Target, a capsid protein from Alloscardovia omnicolens: MTELNGVSYAPVADDVATGNDRDWLFDRFGEPHAVAVTIDLASFASVVDAGDTSSEGTIPSGLFLEVADNGVATLAGASSTKINAVLADPIKVKFTKTGLSGKLVVSAIWNAVIRRDRIKNNNAGQKFATTSLYNYTGSGVPTSLPAAPQV

Starting minibinder, 63 residues: DDVTDAESIRFMHENFGFTPETDFYRTPLLVVFDPPGDGENERRARRTLRHIRRFRRYLRRNQ

Here is the predicted structure of the unmutated complex.
């Protein structure tokens, strides 16, 4: 169950059915593992897809995130240097007079093959967390493959 | 599938530092590739995925 501003917010059935295509997910490893992360909704205002009204919208899945050691995830910006996860599910939101606010526990995926061109906040200047586990297979992407796994 | 266990074990080690002893499900791995309009990048992504799938299958058989 997803809550917004302390109010329980369940996905509508048609959003669940259509939003789980995950067109940014090239193919699963068979069983992609999602982890729970905490986001501050105000930080995601710039990526909200408009709904039918100016007070409603959807944060799409397939957004690059930076997940900190304490489990707090932030939306990756154009100059982000430590991208390490992707938002797994879309999030329905409502704006108040003060904008988009509140904290929410959501699912992120950090063990998968990702189509970069389907990530809505993808930017050419972005860098991924320096680990032995991240590999960019695209043209012009710097390698970040040291010999050892991240611990 | 046109890859072998040995090829995929080597691929995972050389590209990601994984070994058969690595706890694959507890170790983050985010592989990102460029748009599908580049046929070479698409082919590389599909080859990478074949090795990942083969490696996971090998782990399941040997655990």

The site centres on a target strand and its flanks, Trp110 to Arg116. The binder's strand, Leu29 to Phe33, pairs with it through backbone hydrogen bonds, and the binder's second helix covers target Phe26, Asp27 and Phe29. All structures and binding outcomes here are computed, so experiments might tell a different story. Each candidate is built on the best design so far, the parent; changed residues are always the binder's, and their contact partners the target's.

We begin with Gly17 to Met and Leu29 to Asn. The glycine grazes target Ala147 and Pro149, while the leucine rests on Phe29 and pairs its backbone with Trp110 and Ala112. The candidate is predicted to bind far worse and has no reliable placement. A polar amide probably suits the aromatic neighbour poorly, though Met17 may share the blame.

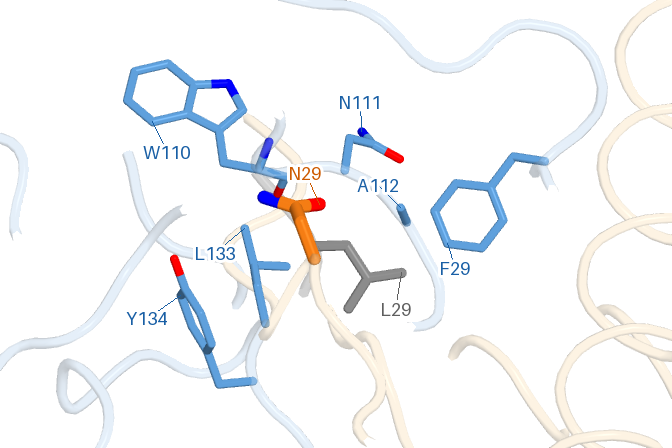
Leu29 to Asn overlaid on the parent's pose near target Phe29 and Trp110, with the old side chain gray, the new orange and target residues blue. Only one of the repeated predictions is pictured each time, with dashes for its possible hydrogen bonds; the text counts only contacts that most of the models share.

Next come Phe16 to Leu and Phe33 to Asn. Phe16 only brushes the target, whereas Phe33 lies against Phe26 and Val113 to Arg115, with backbone bonds to Ile114 and Arg116. Predicted binding is worse, and the pose becomes uncertain. Losing the well-surrounded ring at 33 is the likelier cause.

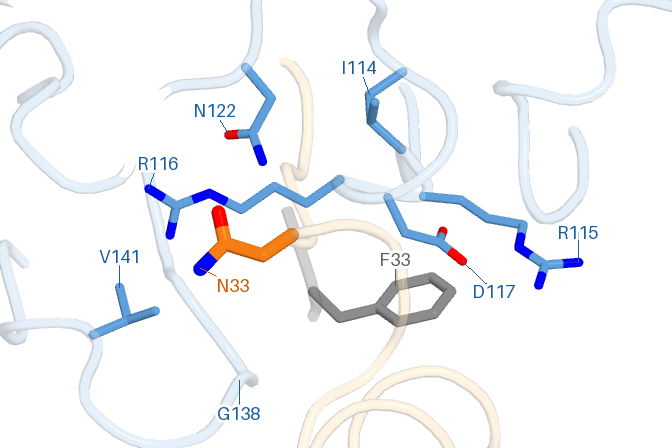
Phe33 to Asn overlaid on the parent's pose, near target Ile114 to Asp117.

Leu30 to Arg alters a side chain nestled among target Asn84, Ala85, Val86, Trp110 and Phe128. This candidate is predicted to bind far worse, without a dependable pose. The largely nonpolar pocket presumably cannot accommodate a long, charged group.

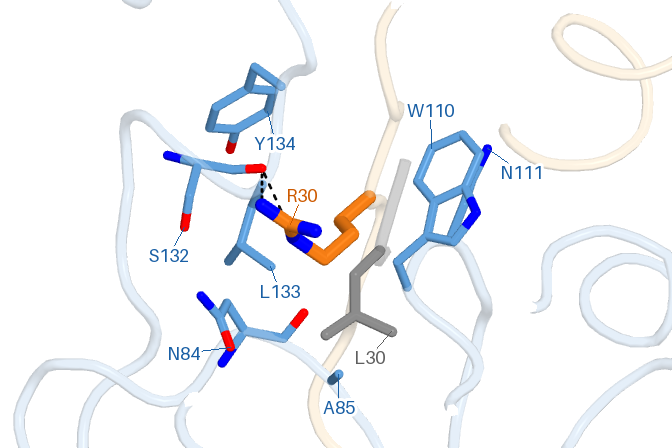
Leu30 to Arg beside target Asn84, Ala85 and Trp110.

Pro36 to Thr and Asn41 to Leu involve a proline with no steady partner and an asparagine skimming target Thr137 and Gly138. Predicted binding is about the same. Leu41 settles against Gly138, apparently adding little, and the parent stays.

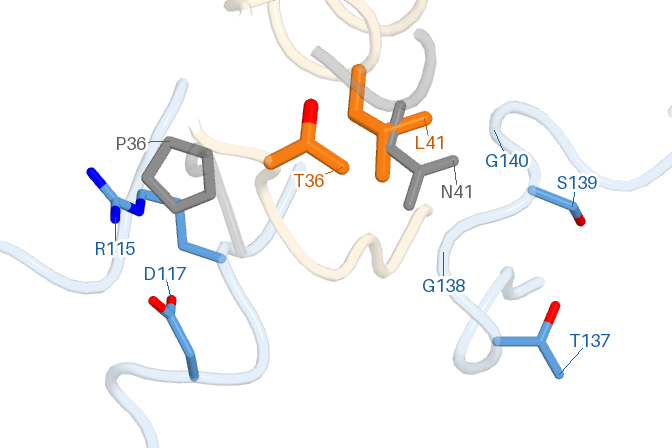
Asn41 to Leu and Pro36 to Thr near target Asp117 and Gly138.

Leu30 to Ser revisits the Trp110 pocket, together with Val32 to Trp, where the valine touches target Arg116 and Phe128. The pair is predicted to bind far worse and cannot be placed with confidence. Serine may underfill the pocket, tryptophan may crowd its neighbours, or both.

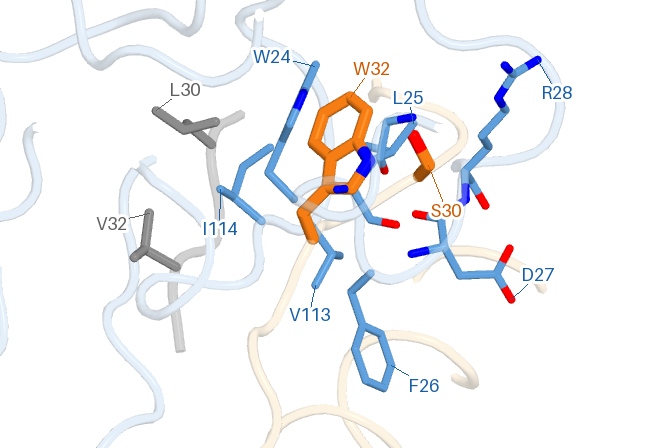
Leu30 to Ser and Val32 to Trp overlaid on the parent's pose, with target Phe26, Val113 and Ile114.

Leu30 to Ile changes the branching of the side chain in that same pocket. This is predicted to bind about as well as the parent and is not kept. Ile30 retains target Ala85, Trp110 and Phe128 and gains a backbone bond to Tyr134, while some contact with Phe26 and Phe29 is lost elsewhere. The pocket seems to accept an aliphatic group of this size.

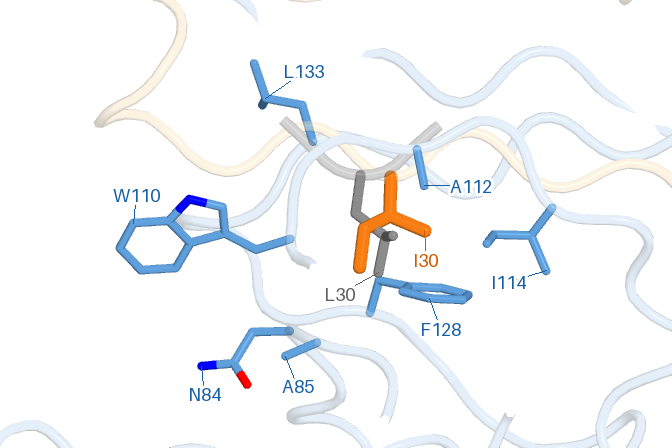
Leu30 to Ile among target Ala85, Trp110 and Phe128.

Asn15 to Ile and Pro35 to Leu replace residues that respectively graze target Leu145 and lean on Asp117. The prediction hardly moves, so neither is retained. In a shifted pose, Ile15 meets Pro142 and Leu35 meets Phe26 and Arg115, but binder Phe33 loses those last two partners. Gains and losses may simply cancel.

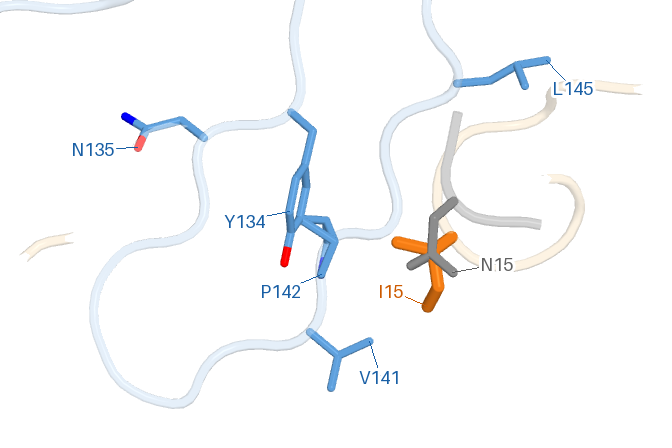
Asn15 to Ile near target Pro142 and Leu145.

Tyr25 to Asp comes with Arg56 to Gln. The loop tyrosine touches target His33, and the helix arginine lies on Phe29 and bonds to its backbone. This candidate is predicted to bind better and becomes the parent. The pose shifts: Asp25 sits against Gly30 and Glu31, bonding to the latter's backbone, while Gln56 makes only light contact. Binder Leu29 and Arg53 gain hydrogen bonds to target Asn111 and Arg28, respectively. Better seating may explain the gain, but neither change can be credited alone.

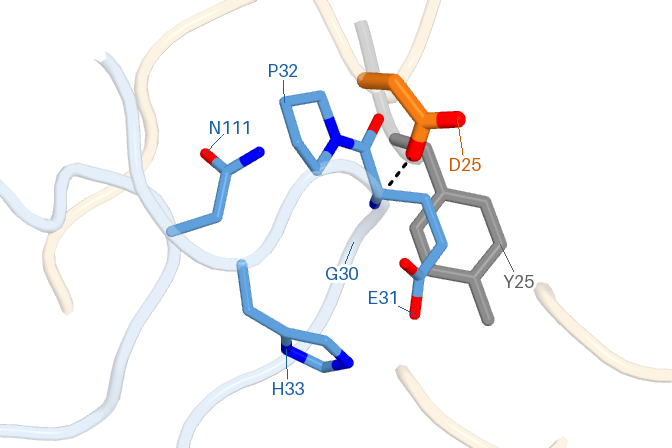
Tyr25 to Asp beside target Gly30, Glu31 and His33.

Thr27 to Asn affects a loop residue that now just brushes target Asn111 and Thr131. Predicted binding is essentially unchanged, and the parent stands. Asn27 finds no lasting partner, suggesting that this side chain contributes little.

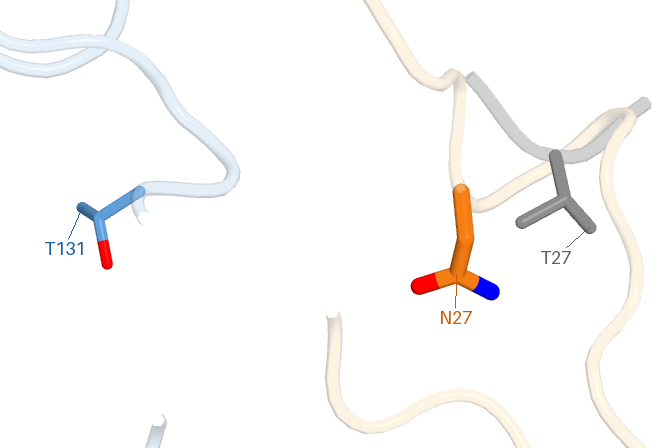
Thr27 to Asn near target Thr131.

Asp25 to Trp and Pro28 to His replace the aspartate bonded to target Glu31 and the proline resting on Trp110. Together they are predicted to bind worse. The pose moves, with His28 still on Trp110 but Trp25 scarcely reaching Glu31. The lost hydrogen bond is a plausible cause.

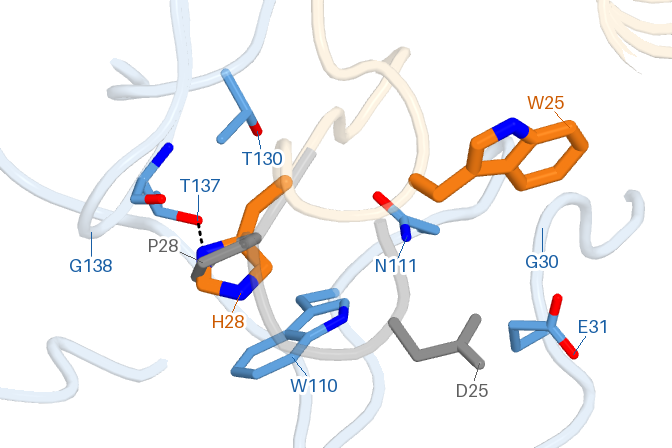
Pro28 to His and Asp25 to Trp near target Glu31 and Trp110.

Val32 to Phe and Ile52 to Trp enlarge a strand residue touching target Arg116 and Phe128 and a helix residue touching Phe29. Binding is predicted to be far worse, and no trustworthy pose emerges. Crowding at 32 would fit the earlier tryptophan result, although neither aromatic is tested alone.

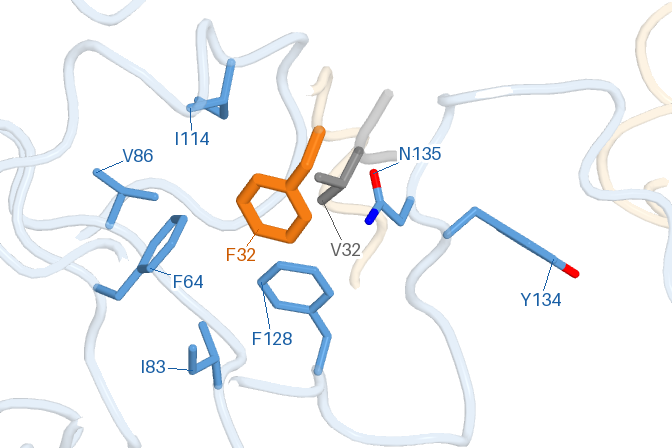
Val32 to Phe among target Phe64, Ile114 and Phe128.

Pro35 to Ser changes the residue just beyond the strand, against target Asp117. The candidate is predicted to bind better and is carried forward. Ser35 hydrogen-bonds to Asp117 through both backbone and side chain, and binder Val32 picks up target Asn135. Serine offers a carboxylate both an amide NH and a hydroxyl, which probably matters: proline has neither, and the earlier leucine lacks the hydroxyl.

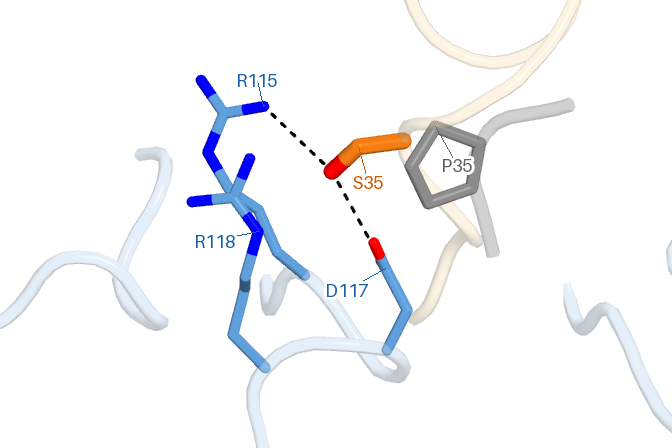
Pro35 to Ser beside target Arg115, Asp117 and Arg118.

Phe24 to Asn and Leu29 to Met alter two residues that touch target Phe29, the leucine also reaching Thr130. The prediction is for worse binding. Met29 preserves the strand pairing and the Phe29 contact, but Asn24 disengages and binder Asp25 loses target Glu31. The missing ring at 24 looks the more likely culprit.

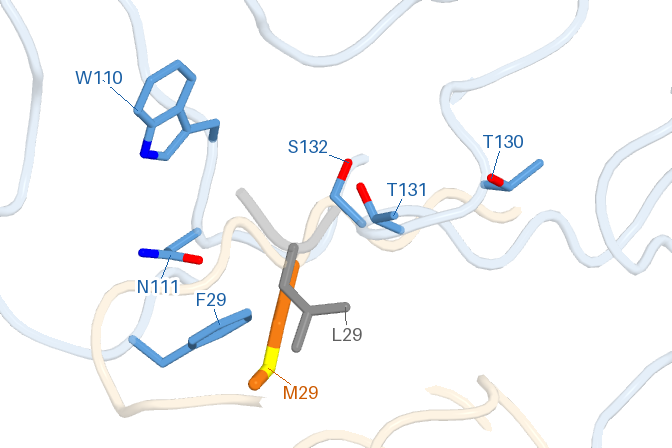
Leu29 to Met near target Phe29, Trp110 and Asn111.

Arg46 to Met removes a charge from a helix residue lying on target Phe26. It is predicted to bind much like the parent, which stays. Met46 covers the same ring, so the arginine's hydrocarbon stem probably supplies what is needed.

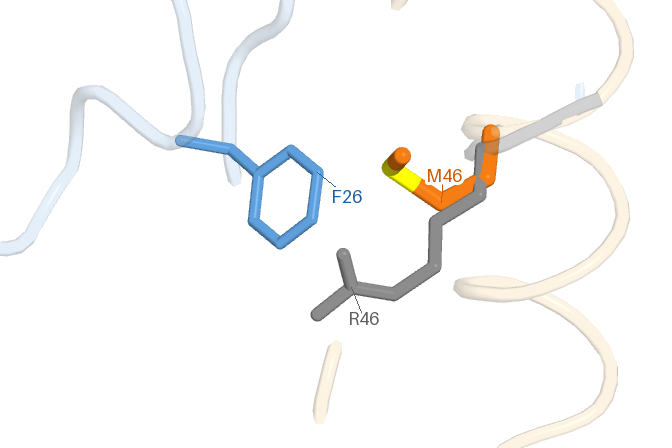
Arg46 to Met beside target Phe26.

In Asp34 to Ile with Arg44 to Ile, the aspartate starts near the like-charged target Asp117 and the arginine against Tyr134. This candidate is predicted to bind far worse. Ile34 touches Arg116, Asp117 and Thr137, and Ile44 touches Tyr136, but binder Asp25 and Pro28 lose target Glu31 and Asn84. Any relief of repulsion seems outweighed, though the contacts do not fully explain so large a drop.

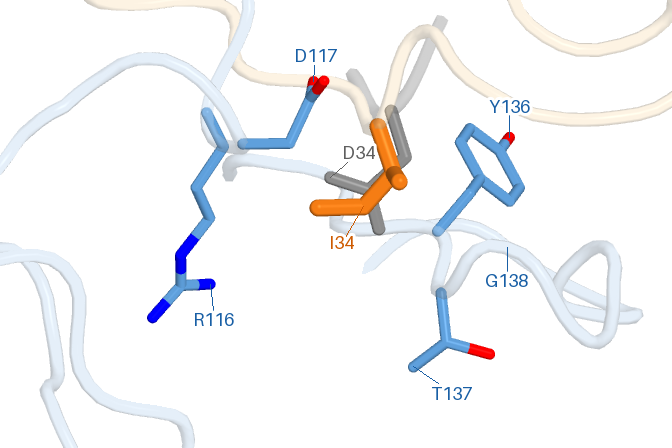
Asp34 to Ile near target Arg116, Asp117 and Thr137.

Glu42 to Pro and Arg44 to Phe change helix residues resting on target Phe26 and Tyr134, respectively. Far worse binding is predicted. The pose shifts, Pro42 has no steady contact, Phe44 meets Tyr136, and binder Asp25 lets go of target Glu31. Proline may disturb the helix, and losing the arginine may also cost.

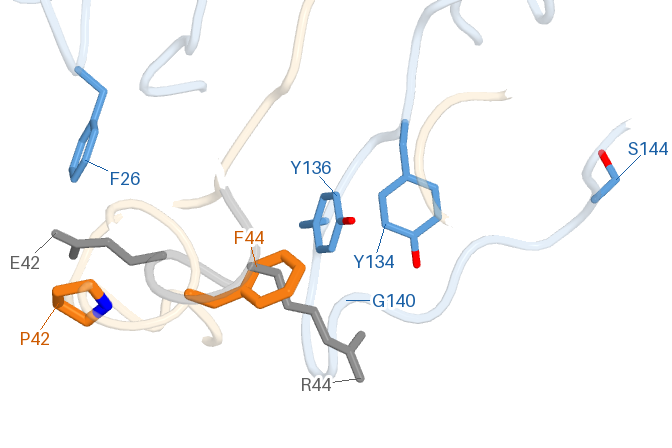
Arg44 to Phe and Glu42 to Pro with target Phe26, Tyr134 and Tyr136.

Thr4 to Ser changes a residue with no regular target contact, and Pro36 to Ala one that now touches Asp117. The pair is predicted to bind better and becomes the parent. Ser4 remains unengaged, Ala36 only grazes Asp117, and the backbone of binder Phe24 gains a bond to target Asn111. A more pliable loop might help, but the contacts offer no clear explanation.

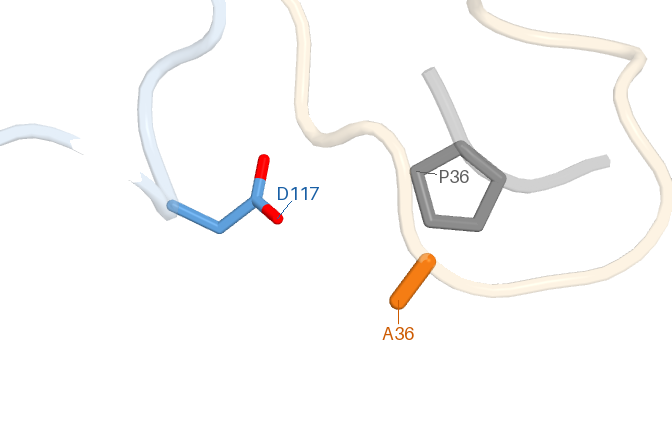
Pro36 to Ala beside target Asp117.

Phe11 to Ile accompanies Val31 to Phe. Phe11 has no stable partner, while Val31 pairs with target Ala112 and Ile114 and touches Val113 and Tyr136. The result is predicted to bind far worse. Phe31 keeps these contacts and Ile11 makes none, but binder Phe24 and Asp25 lose contacts with target Asn111 and Glu31. Bulk at 31 could strain the fit, or Ile11 could unsettle the binder's fold.

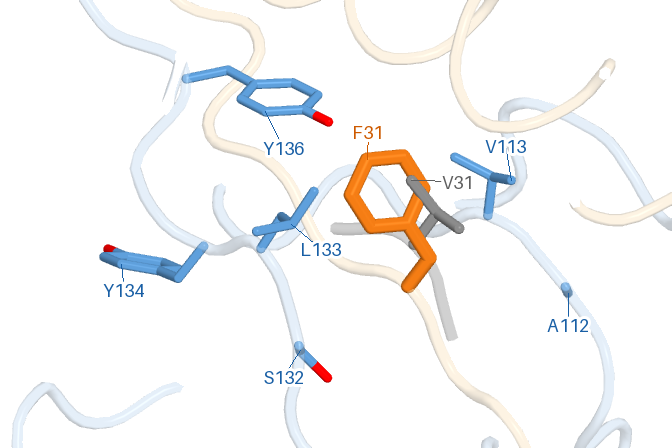
Val31 to Phe near target Val113 and Tyr136.

Phe33 to Val and Arg44 to Tyr alter two neighbours of target Tyr136. The phenylalanine also touches Phe26 and Val113 to Arg115, and the arginine now bonds to the Gly140 backbone. Predicted binding is far worse. Val33 keeps only its backbone bonds, while Tyr44 touches and hydrogen-bonds to Tyr136 but gives up Gly140. Both losses may count, and strand pairing alone appears insufficient.

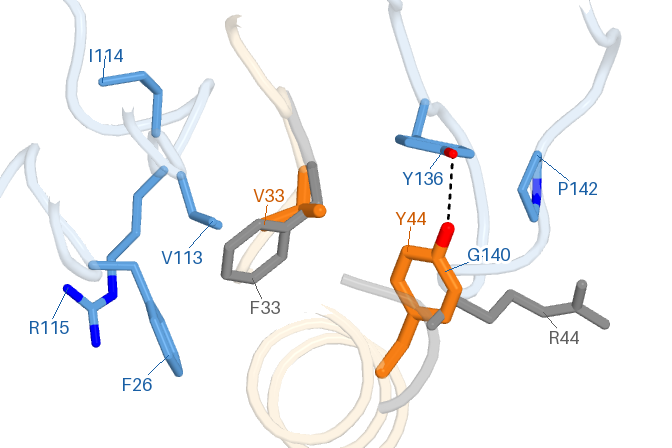
Phe33 to Val and Arg44 to Tyr with target Phe26, Tyr136 and Gly140.

The best design of the series carries Thr4 to Ser, Tyr25 to Asp, Pro35 to Ser, Pro36 to Ala and Arg56 to Gln. It is predicted to bind far better than the start, with a confidently modelled interface.

Its sequence: DDVSDAESIRFMHENFGFTPETDFDRTPLLVVFDSAGDGENERRARRTLRHIRRFQRYLRRNQ

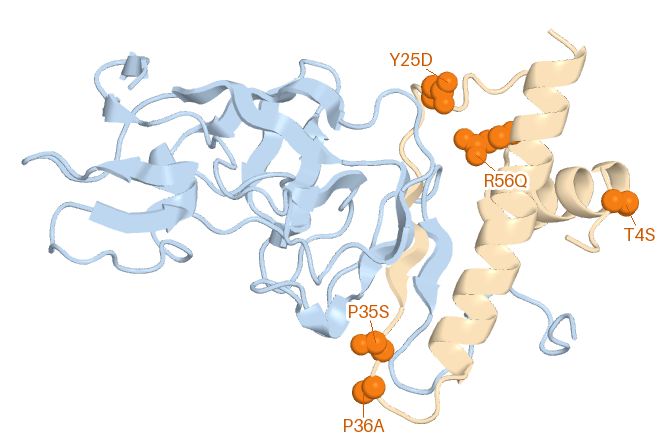
The final complex, target pale blue and binder pale orange, with side chains that differ from the start as orange spheres.

The predictions favor a binder strand paired along target Trp110 to Arg116 and carrying closely fitted nonpolar side chains: leucine at 29, leucine or isoleucine at 30, valines at 31 and 32, and phenylalanine at 33. Binder Phe24 and the second helix should cover target Phe29 and Phe26, with arginine or methionine serving at 46.

At the edges they favor small hydrogen-bonding residues, most clearly Ser35 against target Asp117 and, less certainly, Asp25 against the Glu31 backbone. Binder Arg44, beside target Tyr136 and Gly140, seems worth keeping, since every candidate replacing it is predicted to bind far worse, though always with a second change. They argue against charge at 30 and, on the evidence of paired changes, against polar side chains in the strand, aromatics at 31 or 32, a smaller residue at 33 and proline at 42.